How can a small protein grip a surface that mixes exposed backbone, greasy side chains and charged helices? Every polar group it covers gives up water and needs a new partner, while every nonpolar patch needs a matching shape. That is the problem this site on a Paenibacillus transglycosylase sets for a 65-residue minibinder.

Target sequence: MSTAQASKAIPAICNEGCGEQFEVKGFQKERLPGAVEKTFFTCPHCQREYVAFYTDTEVRQLQDKIRRIQSQLQNPRADQAATLKKIKKTQASIKAGMDRVRVAVEGGNQHV

Starting binder: PPPPSKRKKKVHVRLNGGSPIIFILTDDEISELFSSEDEDEEDGYSYNWFYFDGLIAPARAKVED

This is the structural model for those sequences.
Amino acid sequence: MSTAQASKAIPAICNEGCGEQFEVKGFQKERLPGAVEKTFFTCPHCQREYVAFYTDTEVRQLQDKIRRIQSQLQNPRADQAATLKKIKKTQASIKAGMDRVRVAVEGGNQHV
Amino acid sequence: PPPPSKRKKKVHVRLNGGSPIIFILTDDEISELFSSEDEDEEDGYSYNWFYFDGLIAPARAKVED
Repeated sequence: MSTAQASKAIPAICNEGCGEQFEVKGFQKERLPGAVEKTFFTCPHCQREYVAFYTDTEVRQLQDKIRRIQSQLQNPRADQAATLKKIKKTQASIKAGMDRVRVAVEGGNQHV
Repeated sequence: PPPPSKRKKKVHVRLNGGSPIIFILTDDEISELFSSEDEDEEDGYSYNWFYFDGLIAPARAKVED
């Protein structure tokens, strides 16, 4: 009973670093310029960072939106096909937004 | 020995096009962390949405046989 909130840990292998097994217990967040948030976890053995994604304000709003749309699938009165179509559209927007933010972050040192 | 359905498997995961990582998960854990959607366009990988601690992000995952 050590916490008020049980956190699930994910066993992982540090494939891109030391090769040791570790547990992912949560994600770290780091604020970057431009209202960007980096979400990542770190191998405790070699400090290798594994970036899950970068988000900006718009992507985070889309993540909130898709959570609400997905809850509609549990509603037996909802139009499943229309809801799935909205999910797919929102997913495409999230993927596009995350990729765009990732490229901007990783290419930001290309400044002349 | 434990039954095969409780065995942990290596799952090769890419979060949002990032560096690959290997998670070690049972089938039940895979079902909890990843939601399969219908866009399976890459060989051997199903696209999924990764769910952990309230996070929702695109991921590609392949279960190692």

Every structure and binding effect described here is computed, not measured. Each round makes replacements in the working design, the best binder so far, and is judged against it.

## Round 1: E29L and P58A

Problem: Binder Glu29 has no lasting target contact, while Pro58 rests on target Lys95 and Met98. Does E29L with P58A sacrifice binding strength?

Solution: Yes, predicted strength is sacrificed, and the starting design stays. Ala58 keeps target Lys95 but loses Met98. The proline ring may supply useful packing, though either replacement could be responsible.

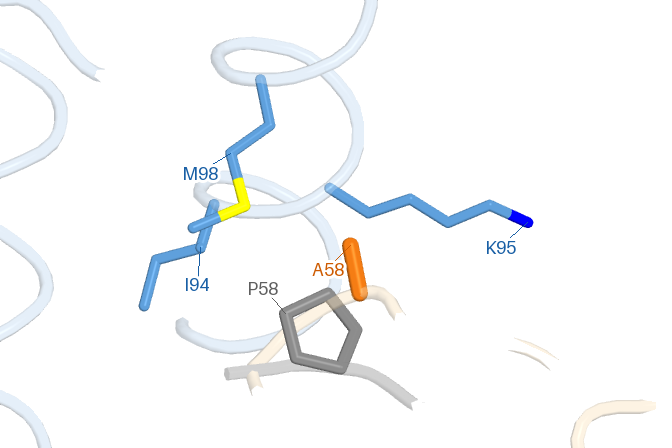
P58A beside target Ile94, Lys95 and Met98, with the old side chain gray, the new one orange and the target's residues blue. The close-ups each come from a single predicted structure, whose polar contacts are dashed; the text follows the consensus of the predictions, so the two can differ.

## Round 2: P20N

Problem: Pro20, in the binder's second strand, leans on target Glu16. Assess whether the P20N variant is likely to gain or lose affinity.

Solution: It is predicted to gain affinity, and P20N is kept. Asn20 hydrogen-bonds to target Glu16 through backbone and side chain, and binder Asn16 gains a backbone bond with target Ala52. Removing proline, which lacks a backbone NH, plausibly helps this strand settle.

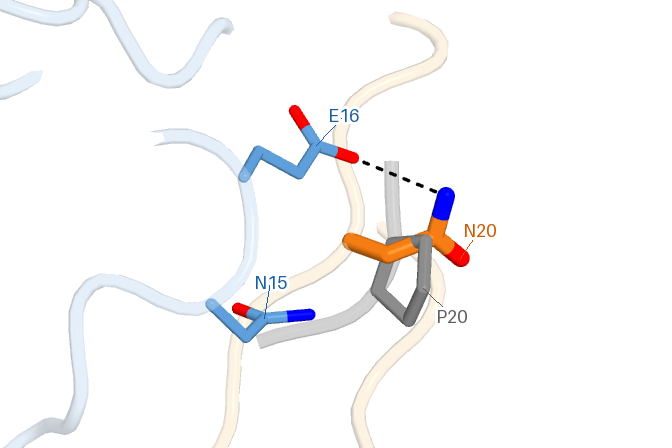
P20N beside target Asn15 and Glu16.

## Round 3: I22F and I56R

Problem: Binder Ile22 pairs backbones with target Ile13 and touches Asn15; the backbone of binder Ile56 bonds to target Gln63. True or false: I22F with I56R would cost some binding.

Solution: False; predicted binding is retained, but without a gain neither is kept. Phe22 preserves the pairing, and Arg56 exchanges target Gln63 for Ile66 and Gln70, perhaps an even trade.

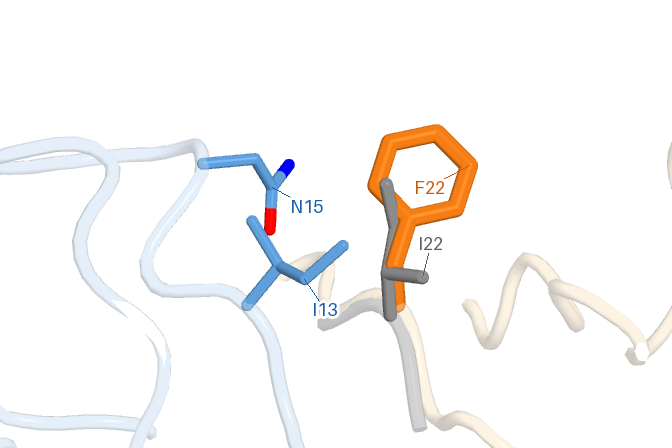
I22F beside target Ile13 and Asn15.

## Round 4: L55Q

Problem: Leu55, in the binder's fifth strand, lies against target Phe27 and Phe53. Does L55Q sacrifice binding strength?

Solution: No, modelled strength improves, and L55Q joins the working design. Gln55 still touches both rings and adds hydrogen bonds to target Gln63 and Arg67. Its nonpolar stem and amide tip seem suited to this border between aromatic and polar surfaces.

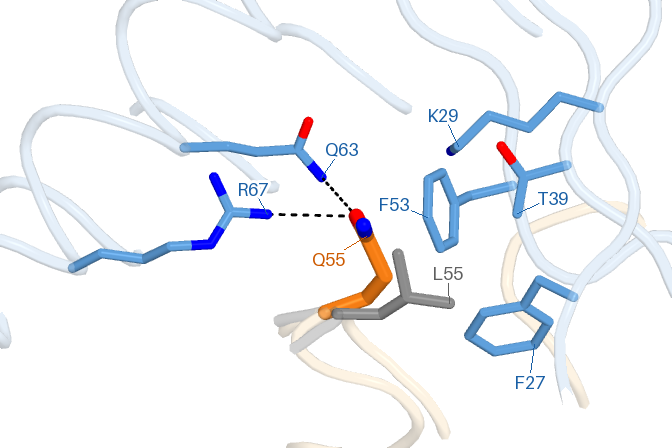
L55Q among target Phe27, Phe53, Gln63 and Arg67.

## Round 5: K8P

Problem: Binder Lys8, in a loop, just grazes target Pro11. Is the K8P variant likely to gain or lose affinity?

Solution: Likely neither; predicted affinity holds, and the lysine stays. Pro8 makes no lasting contact, but there is apparently little here to lose.

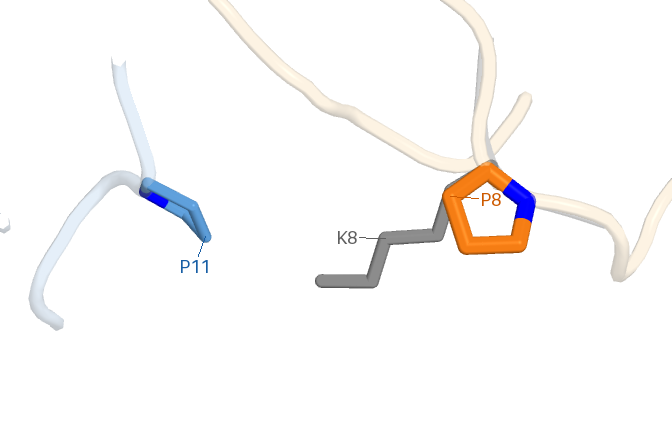
K8P near target Pro11.

## Round 6: E41V

Problem: Binder Glu41 sits in a loop with no regular target partner. True or false: E41V would cost some binding.

Solution: False; computed binding is retained, and the working design is unchanged. Val41 also stays clear of the target, which probably explains the indifference.

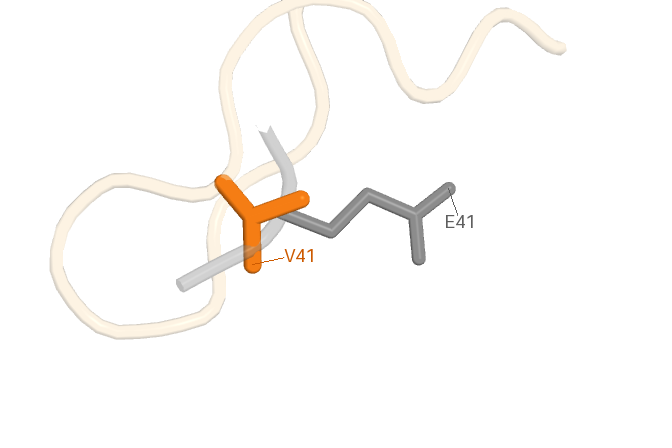
E41V, with no target residue close enough to draw.

## Round 7: N16P and N20I

Problem: The binder's loop residue Asn16 hydrogen-bonds to target Ala52, Asp99 and Arg102, and its Asn20 to target Asn15 and Glu16. Does N16P with N20I sacrifice binding strength?

Solution: Yes, predicted strength falls, so both are dropped. Pro16 touches target Phe53 and Met98 but forfeits the Ala52 and Asp99 bonds, and Ile20 keeps only backbone bonds. Lost hydrogen bonding at either position could explain the decline.

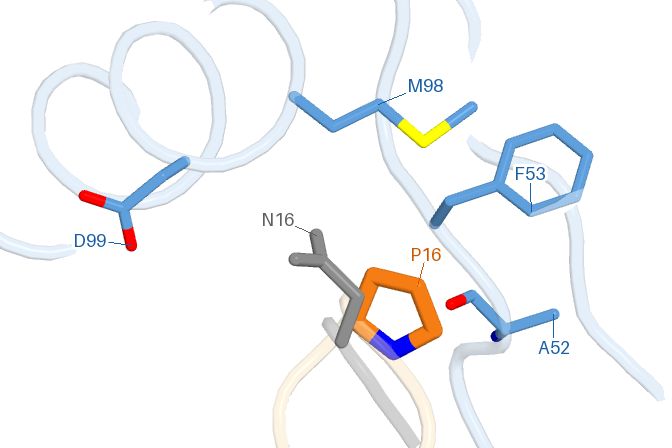
N16P beside target Ala52, Phe53, Met98 and Asp99.

## Round 8: L15V and N20D

Problem: Leu15, in the binder's first strand, nestles among target Phe41, Tyr50, Val51 and Ala52; binder Asn20 bonds to target Asn15 and Glu16. Assess whether L15V with N20D gains or loses affinity.

Solution: It is predicted to lose a great deal, and neither is kept. Val15 reaches only target Ala52, whose backbone bonds to binder Asn16 and Gly17 vanish. Valine may be too short, and Asp20 may repel target Glu16.

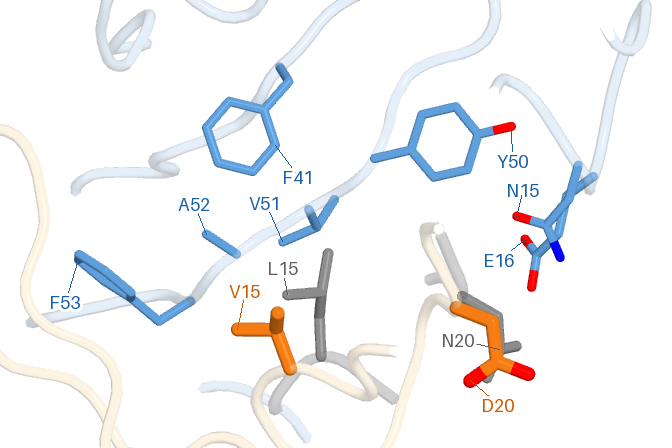
L15V and N20D with target Asn15, Glu16, Phe41, Tyr50, Val51 and Ala52.

## Round 9: E32L

Problem: Glu32, on the binder's helix, has no steady partner in the working design. True or false: E32L would cost some binding.

Solution: False; binding is expected to hold, and Glu32 stays. Leu32 finds no partner either, suggesting that the glutamate's occasional salt bridge to target Lys8 is dispensable.

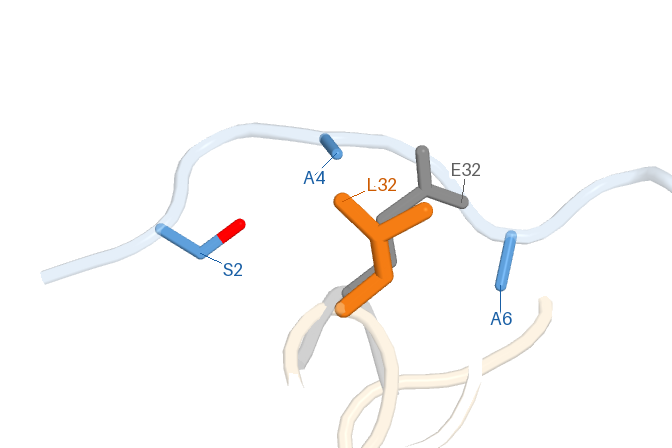
E32L near target Ser2, Ala4 and Ala6.

## Round 10: D53Y

Problem: Binder Asp53, in a loop, touches target Gly26 and hydrogen-bonds to the backbone of target Phe27. Does D53Y sacrifice binding strength?

Solution: Yes, modelled strength is sacrificed, and Asp53 remains. Tyr53 bonds instead to the target backbone at Lys8, Val24 and Lys25, while binder Leu15, Phe50 and Phe52 each lose some packing. The bulky ring may win its bonds by displacing other residues.

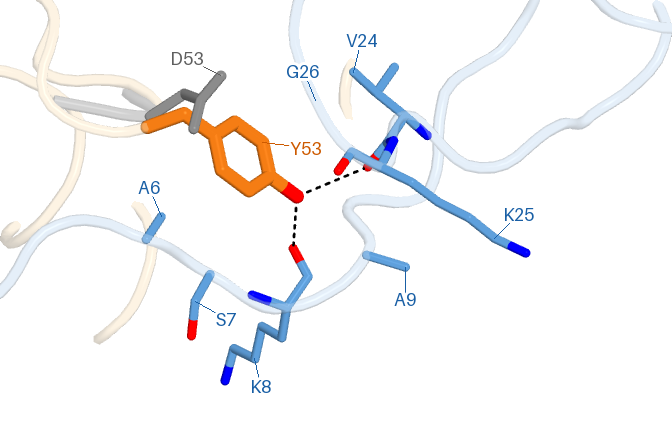
D53Y beside target Ser7, Lys8, Val24, Lys25 and Gly26.

## Round 11: F52P

Problem: Phe52, in the binder's fourth strand, covers target Ile10 and Val24 through Phe27. Assess whether the F52P variant is likely to gain or lose affinity.

Solution: It is predicted to lose affinity and is set aside. Pro52 touches only target Phe27, and binder Asp53 loses its bond there. Proline probably both undersupplies nonpolar surface and distorts the adjoining loop.

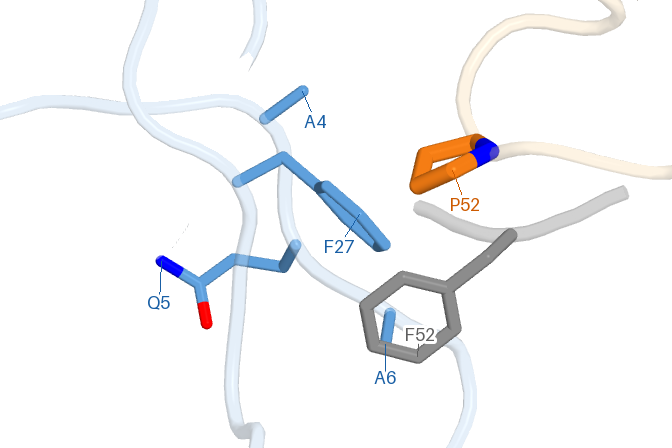
F52P near target Ala4, Gln5, Ala6 and Phe27, with the old binder laid onto the new pose.

## Round 12: L15F and Q55L

Problem: Binder Leu15 contacts target Phe41 and Tyr50 through Ala52; Gln55 spans target Phe27, Phe53, Gln63 and Arg67. True or false: L15F with Q55L would cost some binding.

Solution: True, some predicted binding is lost, and both are dropped. Leu55 gives up the amide's hydrogen bonds, and Phe15 misses target Tyr50 and Val51. Undoing round 4 probably contributes, leaving the phenylalanine's share uncertain.

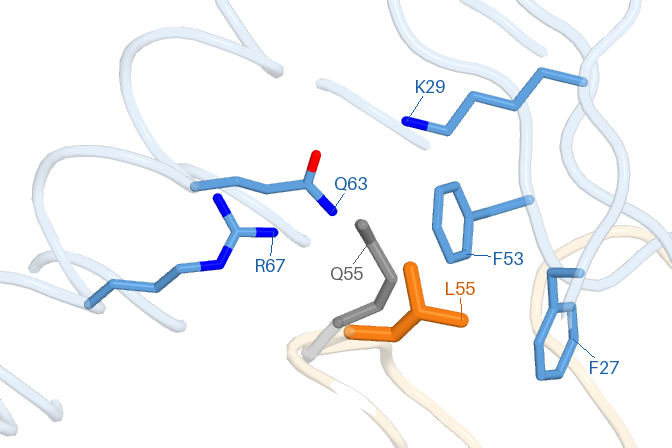
Q55L among target Phe27, Phe53, Gln63 and Arg67.

## Round 13: F52Y

Problem: Binder Phe52 lies across target Ile10 and Val24 through Phe27. Does F52Y sacrifice binding strength?

Solution: No, computed strength is preserved, though Phe52 stays. Tyr52 keeps most of the packing and bonds to the target backbone at Lys8, Val24 and Gly26. Those bonds may merely repay the cost of taking its hydroxyl out of water.

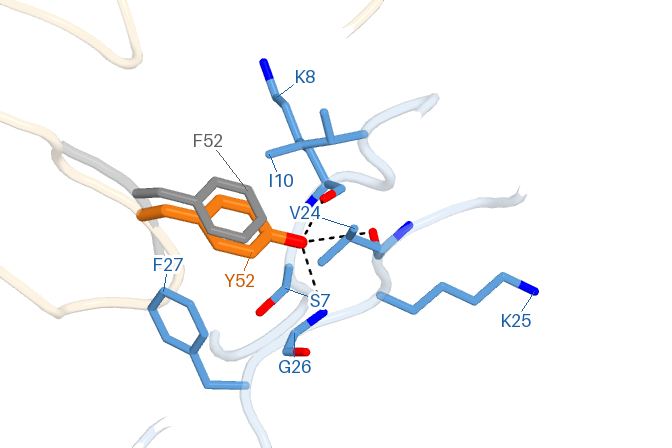
F52Y beside target Lys8, Ile10, Val24, Gly26 and Phe27.

## Round 14: F50R

Problem: Phe50, also in the binder's fourth strand, rests on target Ile10. Is the F50R variant likely to gain or lose affinity?

Solution: A loss is predicted, so Phe50 remains. Arg50 finds no stable partner, and binder Leu33 also leaves target Ile10. A charge seems ill suited to this nonpolar cluster.

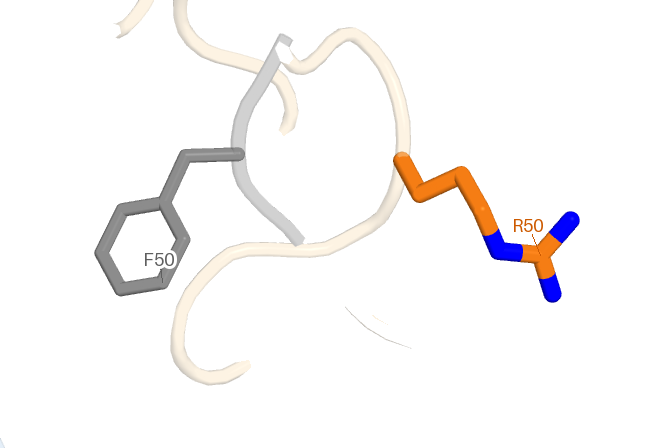
F50R, with the old binder laid onto the new pose and no target residue close enough to draw.

## Round 15: L15V and F52V

Problem: Binder Leu15 sits in the patch around target Phe41, and Phe52 spans target Ile10 and Val24 through Phe27. True or false: L15V with F52V would cost some binding.

Solution: True, modelled binding weakens, and neither is kept. Val15 again touches only target Ala52, and Val52 reaches just target Phe27 and Phe53. Reduced packing at either position may be the cause.

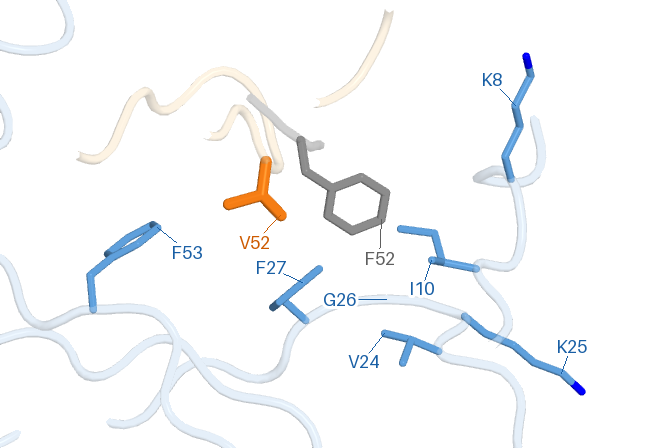
F52V near target Ile10, Val24, Phe27 and Phe53.

## Round 16: L15V and I22K

Problem: Binder Leu15 meets target Phe41 and Tyr50 through Ala52, while Ile22 lies along target Ile13 and Asn15. Does L15V with I22K sacrifice binding strength?

Solution: Yes, predicted strength drops sharply, and both are discarded. Lys22 keeps target Ile13 but loses Asn15. As in every L15V variant, packing shrinks and the adjacent loop releases target Ala52 and Asp99, which implicates valine without isolating it.

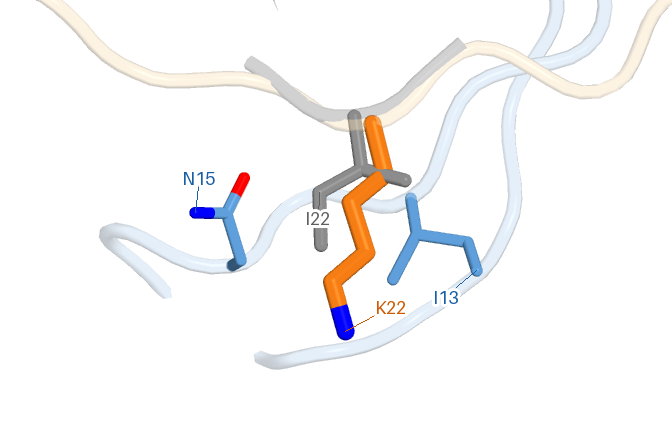
I22K beside target Ile13 and Asn15.

## Round 17: N16D and I56D

Problem: Binder Asn16 bonds to target Ala52, Asp99 and Arg102, and Ile56 touches target Ile66. Assess whether N16D with I56D gains or loses affinity.

Solution: Likely neither; predicted affinity holds, and the working design stands. Asp16 loses target Asp99 but keeps its backbone bonds, and Asp56 bonds to target Gln70. Backbone pairing may be what matters at binder position 16, or the replacements may offset each other.

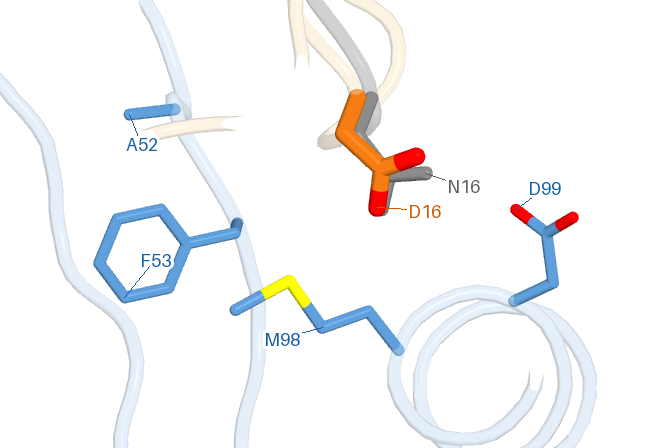
N16D beside target Ala52, Phe53, Met98 and Asp99.

## Round 18: S35E and R60W

Problem: Binder Ser35 and Arg60, in the third and fifth strands, have no lasting target contacts. True or false: S35E with R60W would cost some binding.

Solution: False; the binder gains predicted binding, and both are kept. Glu35 only brushes target Gln91 and Trp60 has no steady partner, so their own contacts explain little. Elsewhere, binder Glu29 and Glu37 form salt bridges with target Lys8 and Lys88, respectively. A more negative binder may suit these lysines, but neither replacement can be credited alone.

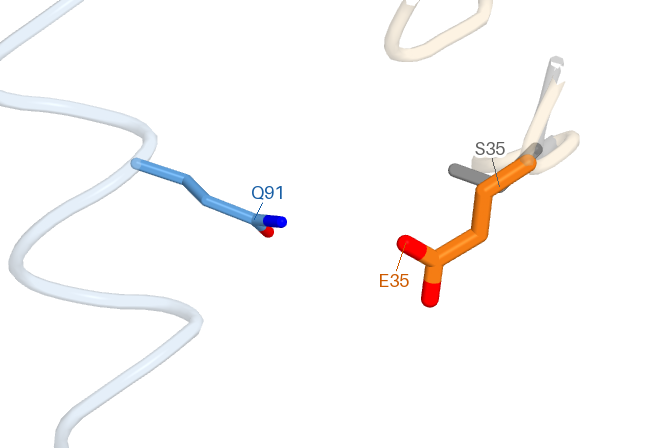
S35E near target Gln91.

## The resulting design

The best design carries P20N, L55Q, S35E and R60W. It is predicted to bind far better than the start, with a confidently modelled interface.

Final binder: PPPPSKRKKKVHVRLNGGSNIIFILTDDEISELFESEDEDEEDGYSYNWFYFDGQIAPAWAKVED

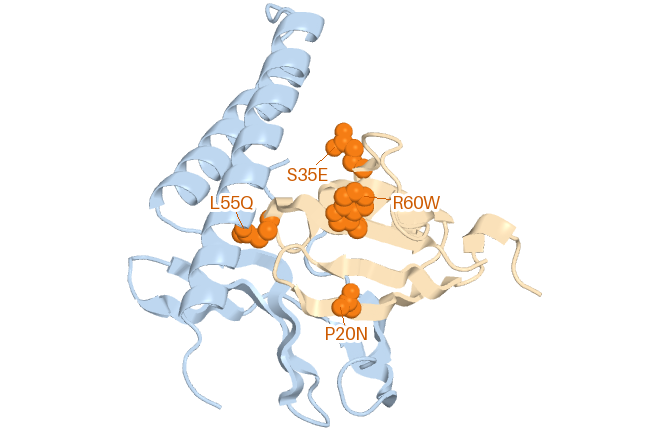
The whole final complex, target pale blue and binder pale orange, with side chains that differ from the start as orange spheres.

What does this target want? The predictions favor backbone pairing, from binder Asn16 and Gly17 to target Ala52, and from binder Ile22 and Ile24 to target Ile13 and Pro11. Around that pairing they favor nonpolar binder side chains: apparently leucine at 15, phenylalanine at 50 and an aromatic ring at 52. Binder Ile21, Phe23 and Trp49 also pack against the target but are untested.

At the polar borders they favor asparagine at binder position 20, aspartate over tyrosine at 53, and glutamine at 55, although its hydrogen bonds do not persist in the final model. Acidic groups near target lysines may help, while binder positions 8, 32 and 41 tolerate the replacements tried. The predictions argue against proline at binder positions 20 and 52, arginine at 50 and, on the evidence of paired replacements only, valine at 15 and proline at 16.